User: The target is a YgiT-type zinc finger protein: MSTGSVSRILYCCGCTRDVQARLTDGREVYPHRADLFSLPFWKCDTCGNYVGCHHKTTDRTRPLGNIPTKELKNARQHIHRILDPIWKEGKMPRGKVYATLAKELGLKEYHTAEIRTVDEARRVYAIVKGLAA

The starting design is a 72-residue minibinder: MNPLMRLIHRIQAKLRDYLEQYEGEGDFGEEGLKRFRKVFNAMSKEQQRKYLIARKLHDIAMSIILSYKGNQ

The two are predicted to dock like this:
């Protein structure tokens, strides 16, 4: 058993509670992708889910958000596939897109990486589809 | 959940598992696109076609899953 492993409190969507997430890397979570081996990840050892970290910050271990399930991760990715073109293709400024989402969801700020459930992802998806139309 | 939606979820899960072996974390930023471009270009043309079909089918399944209001 390793002593001195790094951990931090993160919400685990698979366990539906805060957990002591363990710092690991791509060697563990993506063993077939050597190009990802050096990337840090935070893992919930109870359910096995994990979340990546920001790449462009001075703290390379700052988590992207909560720990999603695989289904939730795929939902978040799909949301980005229809959300990002709205501002990247110039239909609406990015700031306005995110402010609209925050307002419609009753949030101070909208962050896709903080969605906790598939039902929340469905509500976000409906708003984004409306903006994309 | 009705039987059709159960089937769509099963198909989506199989497509996700296939796609993840190439996409990994699914990072769509500049760095993630560079990493994926190398992986995609290393595929044979047959594998590229198969990947693109799977990606399209997966996105359709996800659109259905995220639009479905099964508990309403």
């Amino acid at each position: 058993m390793s002593t001195g492993s790094v951990s931090r409190i993160l919400y685990c969507c698979g366990c539906t509670r805060d957990v002591q997430a363990r710092l690991t890397d791509g060697r563990e979570v993506y063993p077939h992708r050597a190009d990802l081996f050096s990337l840090p990840f935070w893992k919930c050892d109870t359910c096995g889910n994990y979340v990546g970290c920001h790449h462009k910050t001075t703290d390379r271990t700052r988590p992207l958000g909560n720990i999603p399930t695989k289904e939730l991760k795929n939902a978040r990715q799909h949301i980005h596939r229809i959300l990002d073109p709205i501002w990247k293709e110039g239909k609406m400024p990015r700031g306005k897109v995110y402010a609209t989402l925050a307002k419609e969801l009753g949030l101070k700020e909208y962050h896709t990486a903080e969605i906790r459930t598939v039902d929340e992802a469905r509500r976000v998806y409906a708003i984004v589809k409306g903006l994309a139309a | 959940m009705n039987p059709l939606m159960r089937l769509i979820h099963r198909i989506q899960a199989k497509l996700r598992d296939y796609l993840e072996q190439y996409e990994g974390e699914g990072d769509f930023g500049e760095e993630g696109l560079k990493r994926f471009r190398k992986v995609f270009n290393a595929m044979s043309k047959e594998q590229q076609r198969k990947y693109l079909i799977a990606r399209k089918l997966h996105d359709i399944a996800m659109s259905i899953i995220l639009s479905y209001k099964g508990n309403q």

Where do they meet?

Model: Binder helix 3 lies against target helix residues N74, A75, H78, R81, R122 and Y125. Binder helix 1 and the following loop reach target Y30, R33, K70 and Q77. All structures and outcomes here are model predictions, untested by experiment. Each variant is made from, and compared with, the best design so far, called the parent.

User: Binder G24 grazes target Y30 and R33, D59 rests on target H78 and forms a salt bridge with R81, and I65 has a backbone hydrogen bond to target R122. Are G24→D, D59→P and I65→V together deleterious to binding?

Model: Yes, strongly so in the prediction, and the parent stays. No reliable pose emerges. Proline probably disrupts helix 3, though its effect isn't isolated.

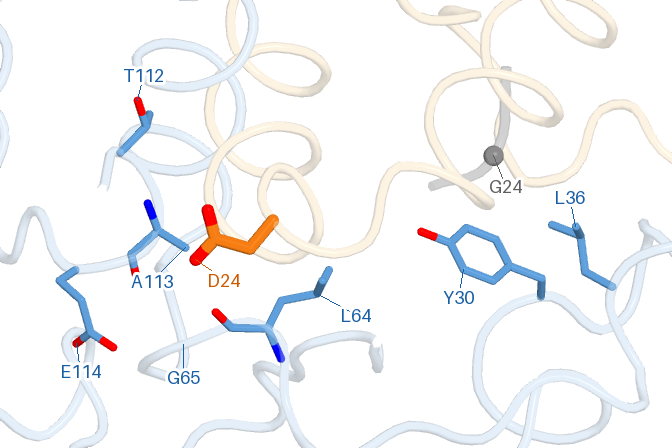
G24→D on the parent's pose, with the old residue gray, the new orange, and target residues, including Y30, L36 and L64, blue. Throughout, dashed lines are the polar contacts of just the one model drawn; the description keeps to bonds found in a majority of the models.

User: M62 sits against target N74, A75 and H78, and S63 hydrogen-bonds to target H78 and Y125. With M62→H, S63→W and I65→W, does the binder hold on as well?

Model: No, it is predicted to hold far less well, with no dependable pose. Two bulky tryptophans may crowd the helix face, while histidine lacks methionine's flexible, nonpolar reach.

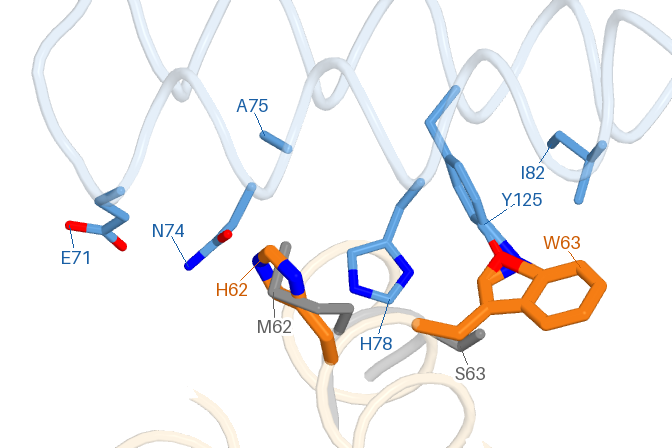
M62→H and S63→W near target N74, A75, H78 and Y125.

User: Q21 brushes target R33, to which Y22 makes a backbone hydrogen bond. How's binding affected by Q21→D with Y22→D?

Model: Negatively, in the model. The pose shifts, leaving D21 just touching target Q77 and D22 just touching target L64 and K73. Adjacent aspartates may unsettle the end of helix 1.

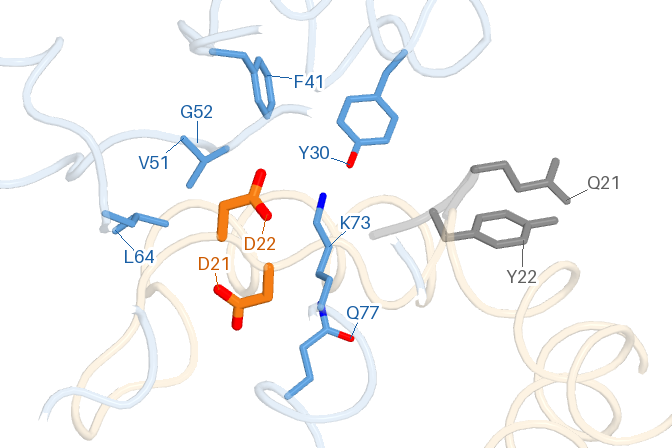
Q21→D and Y22→D near target L64, K73 and Q77, with the parent laid onto the new pose.

User: D27 grazes target H55, F28 leans on target Q77, and L66 nestles against target A75, H78 and Y125. Is combining D27→E, F28→W and L66→M deleterious?

Model: No, it is predicted to be neutral, so the parent stays. E27 gains a salt bridge to target R81, W28 only skims target L64, and M66 contacts target A75, I79, A121, R122 and Y125. These gains may offset losses such as binder E20's salt bridge to target K70.

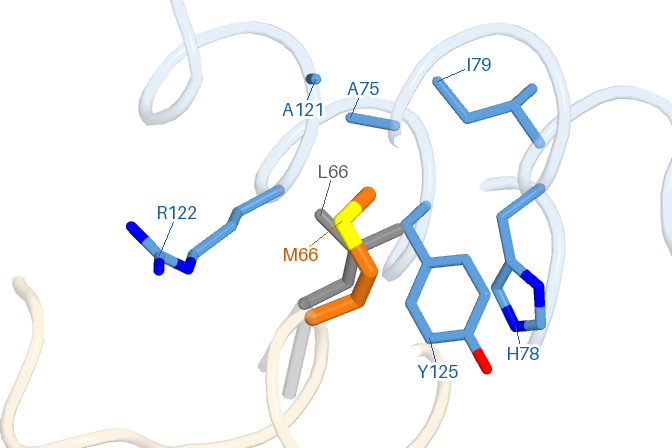
L66→M among target A75, I79, A121 and Y125.

User: E20 pairs with target K70, D59 with target R81, and M62 covers target N74, A75 and H78. Does the E20→Q, D59→Q, M62→Q variant hold on as well?

Model: No, predicted binding is far worse, with no trustworthy pose. Removing two charges and making a packing residue polar could each contribute.

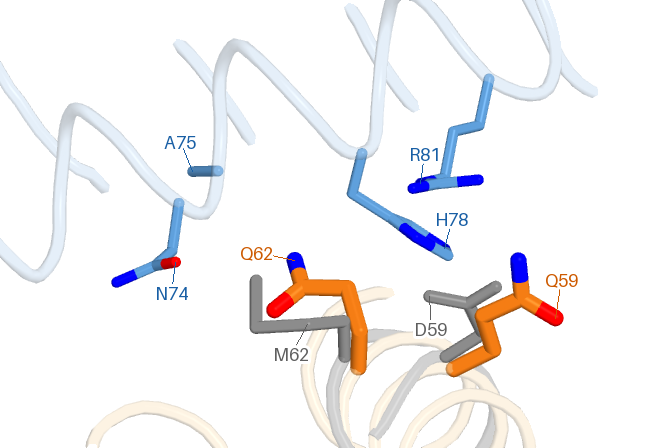
M62→Q and D59→Q on the parent's pose, near target N74, H78 and R81.

User: How's binding affected by Y22→I alone, given that tyrosine's backbone bond to target R33?

Model: It isn't, really, according to the model, and the parent stays. I22 makes no lasting target contact, suggesting that both the ring and that bond are dispensable.

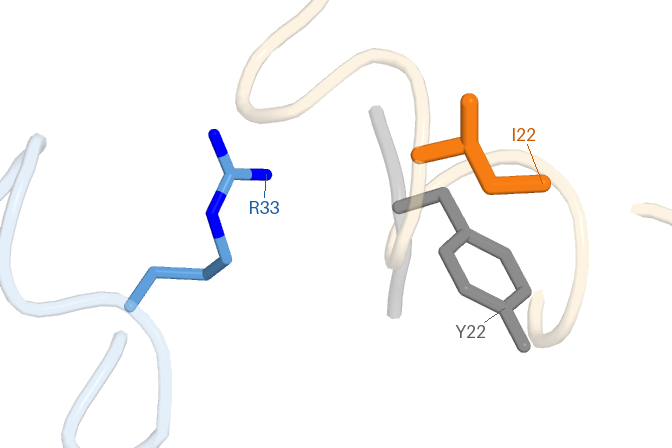
Y22→I beside target R33.

User: Is L66→R deleterious, where leucine meets target A75, H78 and Y125?

Model: Yes, severely, by prediction, and no convincing pose remains. This single substitution suggests that the largely nonpolar patch cannot accommodate a long, charged side chain.

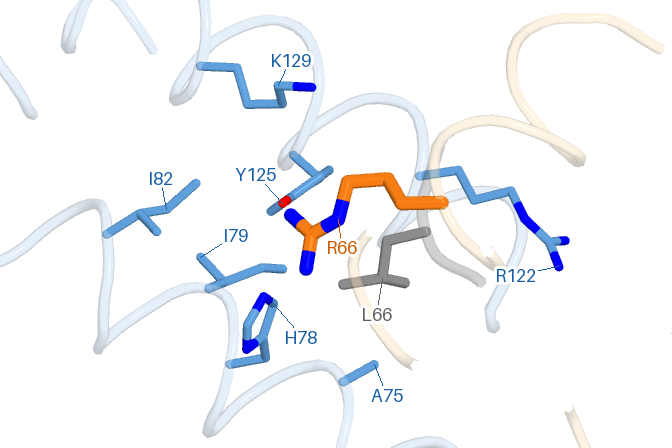
L66→R on the parent's pose, near target A75, H78, R122 and Y125.

User: With F28→Y at the contact with target Q77, and L66→Q in that nonpolar patch, does the binder hold on as well?

Model: No, it is expected to hold far less well, and its placement is uncertain. Burying glutamine's polar amide is a plausible cost, although the tyrosine may contribute.

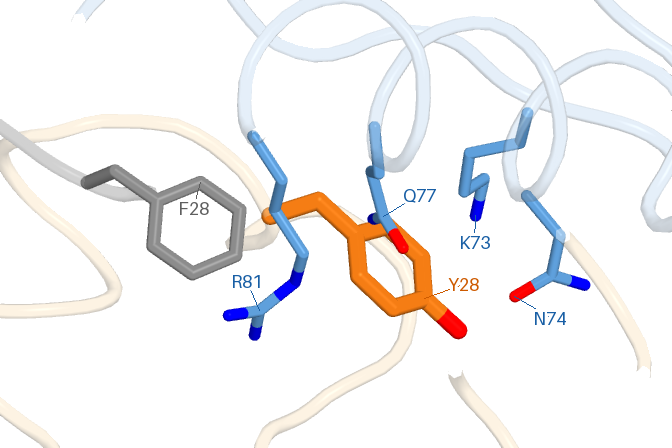
F28→Y on the parent's pose, near target Q77 and R81.

User: G24 only grazes target Y30 and R33. How's binding affected by G24→S?

Model: Positively, the model says, and this becomes the parent. S24 settles against target Y30, binder E25 shifts its packing to target V51, and binder Q12 and E20 gain hydrogen bonds to target N74 and H32, respectively. A small side chain may help seat this version of the loop.

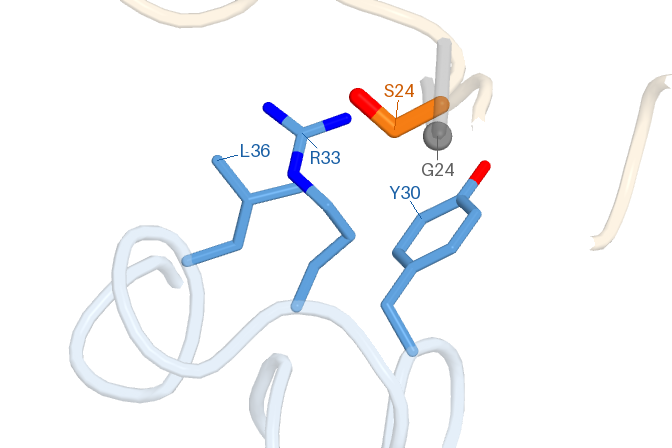
G24→S near target Y30, R33 and L36.

User: S24 now touches target Y30, R35 target L36, and L66 target A75, H78, A121 and Y125. Are S24→F, R35→Y and L66→Y deleterious together?

Model: Yes, greatly, in the prediction. All three rings find contacts: F24 and Y35 around target L36 and L39, and Y66 toward target V118 and R122, away from H78. But the new hydrogen bonds from Q12 and E20 disappear, so the bulk may displace better interactions.

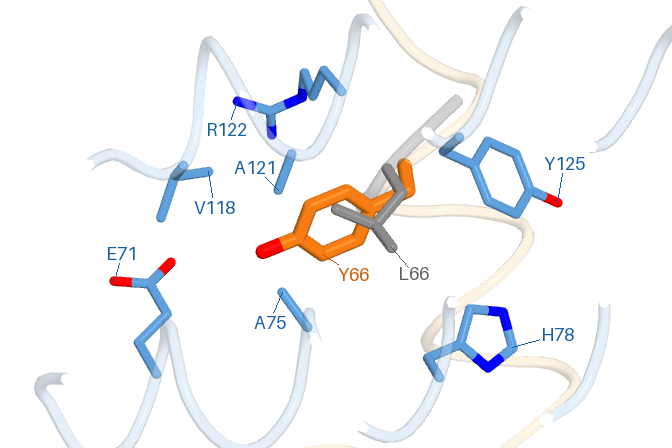
L66→Y among target A75, H78, V118 and Y125.

User: E25 contacts target Y30, V51 and G52 and forms a salt bridge with K73. Does E25→R, with L66→R in the nonpolar patch, hold on as well?

Model: No, modelled binding is far poorer, without a credible pose. L66→R was damaging alone, and reversing the charge beside target K73 may add repulsion.

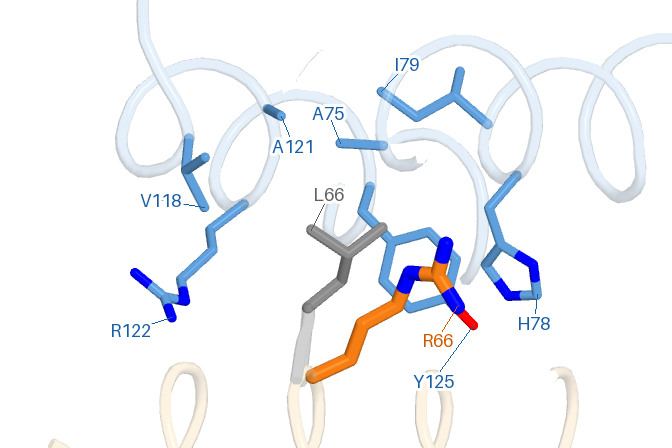
L66→R on the parent's pose, near target A75, A121 and Y125.

User: G29 has no consistent contact, while D59 meets target H78 and pairs with R81. How's binding affected by G29→S with D59→N?

Model: Positively, by prediction, and both carry forward. S29 brushes target H55, and N59 keeps target H78 but loses the salt bridge. Binder E23 now pairs with target R81, perhaps compensating, and F28 reaches target H80. Neither substitution can be credited alone.

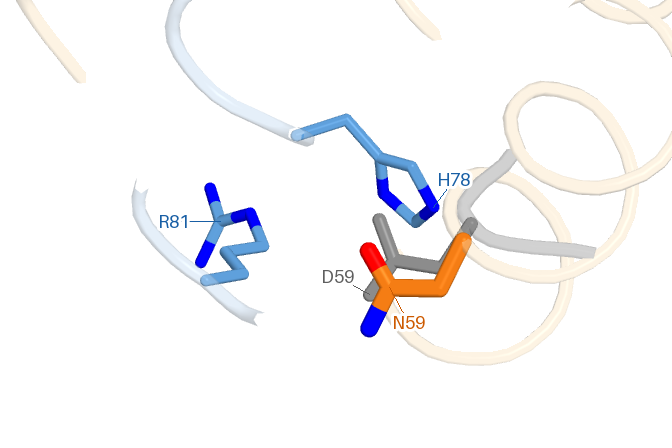
D59→N beside target H78 and R81.

User: R16 lies against target N74, and Q21 skims target H32 and R33. Is R16→G with Q21→K deleterious?

Model: No, the computed effect is neutral, and the parent stays. G16 and K21 only graze target N74 and R33, respectively. New interactions, including binder D17's salt bridge to target K70, may balance the lost packing.

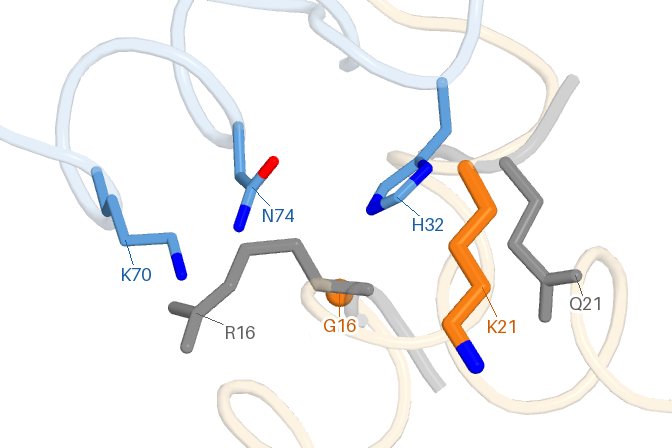
R16→G and Q21→K with target H32, K70 and N74.

User: R16 touches target N74, E20 bonds to target H32 and K70, and F28 rests on target Q77, H80 and R81. Does the R16→I, E20→L, F28→L variant hold on as well?

Model: No, far less well in the model. The pose shifts, and none of the new residues keeps a steady contact. Aliphatic side chains probably replace neither the salt bridge nor the ring's broad surface.

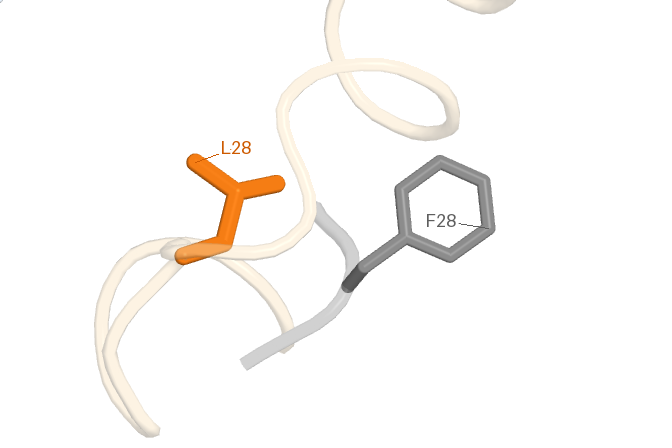
F28→L with the parent laid onto the new pose and no target residue close enough to draw.

User: How's binding affected by F28→Y with L66→Y, replacing that same ring and the leucine against target A75, H78 and Y125?

Model: Negatively, as modelled. Y28 keeps target Q77 and H80 but loses R81, while Y66 trades target H78 for A121 and R122. Binder N59 also leaves target H78, suggesting that the added bulk nudges helix 3.

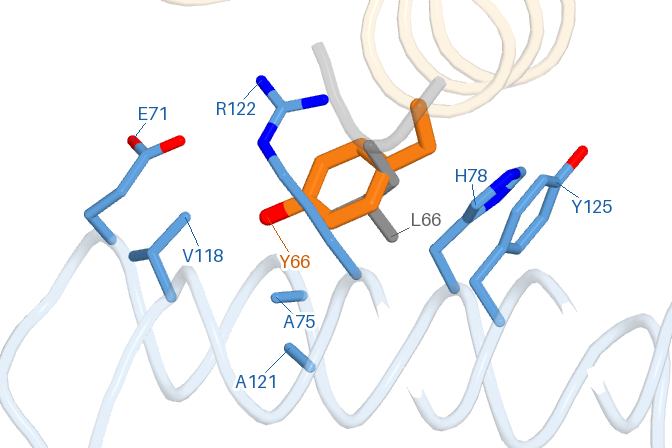
L66→Y near target H78, A121, R122 and Y125.

User: H58 sits against target N74. Is H58→F deleterious?

Model: Yes, it is predicted to be. F58 still meets target N74, so that contact doesn't explain the result. Losses elsewhere, including E23's and F28's contacts with target R81, suggest an indirect effect.

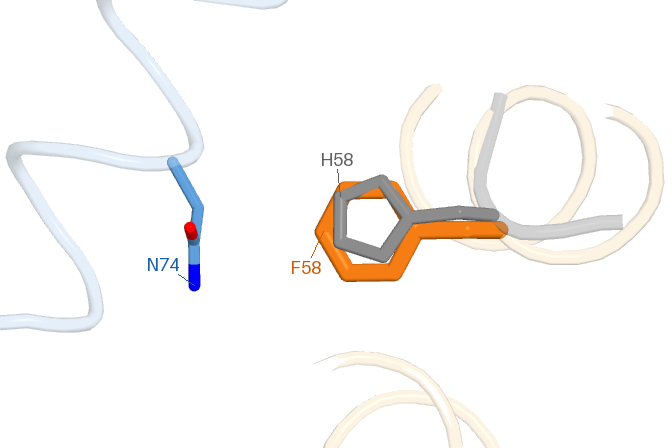
H58→F beside target N74.

User: R16 leans on target N74, S24 now only brushes target Y30, R33, L36 and Q77, and G26 has no stable contact. With R16→S, S24→G and G26→L, does the binder hold on as well?

Model: Yes, and even better by prediction, making this the parent. S16 hydrogen-bonds to target N74, while G24 and L26 make backbone hydrogen bonds to target Y30 and Q77, respectively. Serine helped earlier at 24, so the preference there may depend on its neighbours, or the other substitutions may outweigh its loss.

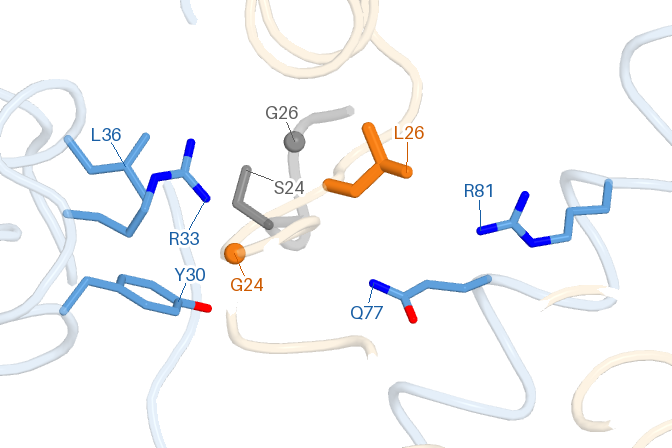
S24→G and G26→L near target Y30, Q77 and R81.

User: F28 still covers target Q77, H80 and R81, and L66 target A75, H78 and Y125. How's binding affected by F28→L with L66→D?

Model: Very negatively, in the prediction, with no reliable pose. Burying aspartate's charge is probably costly, and losing the ring may compound that.

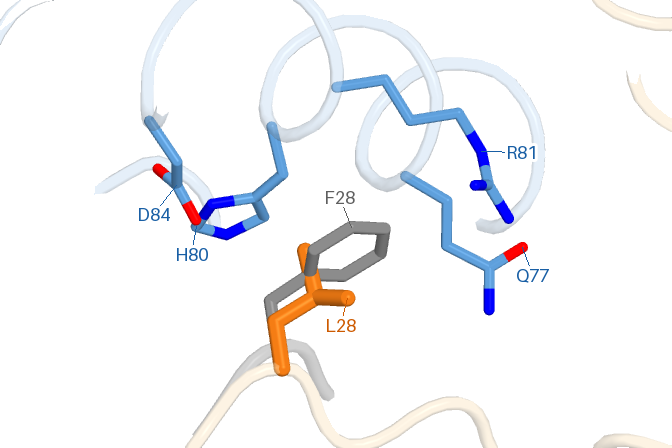
F28→L on the parent's pose, near target Q77, H80 and R81.

User: Which design ranks best overall?

Model: The one carrying R16→S, G26→L, G29→S and D59→N, with glycine back at 24. It is predicted to bind far better than the start, with a confidently modelled interface: MNPLMRLIHRIQAKLSDYLEQYEGELDFSEEGLKRFRKVFNAMSKEQQRKYLIARKLHNIAMSIILSYKGNQ

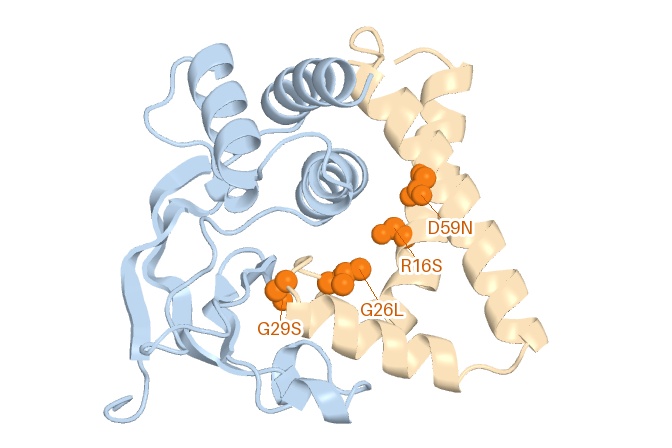
The final complex, with the target pale blue, the binder pale orange, and side chains differing from the start as orange spheres.

User: What does this target want from a binder?

Model: The predictions favor an intact helix 3 with nonpolar M62 and L66 against target A75 and H78, and S63 bonding to target H78 and Y125. Position 66 is the clearest case: leucine fits, methionine appears tolerated, and every variant with a charged, polar or aromatic residue there fares worse. Histidine beats phenylalanine at 58, and 59 need not be acidic.

They also favor phenylalanine at 28 against target Q77, H80 and R81, a small residue at 24, and loop backbone bonds to target Y30 and Q77. Acidic binder residues at 17, 20, 23 and 25 complement target K70, R81 and K73. Proline within helix 3 and several bulky additions at once look best avoided, though that evidence comes from combined substitutions.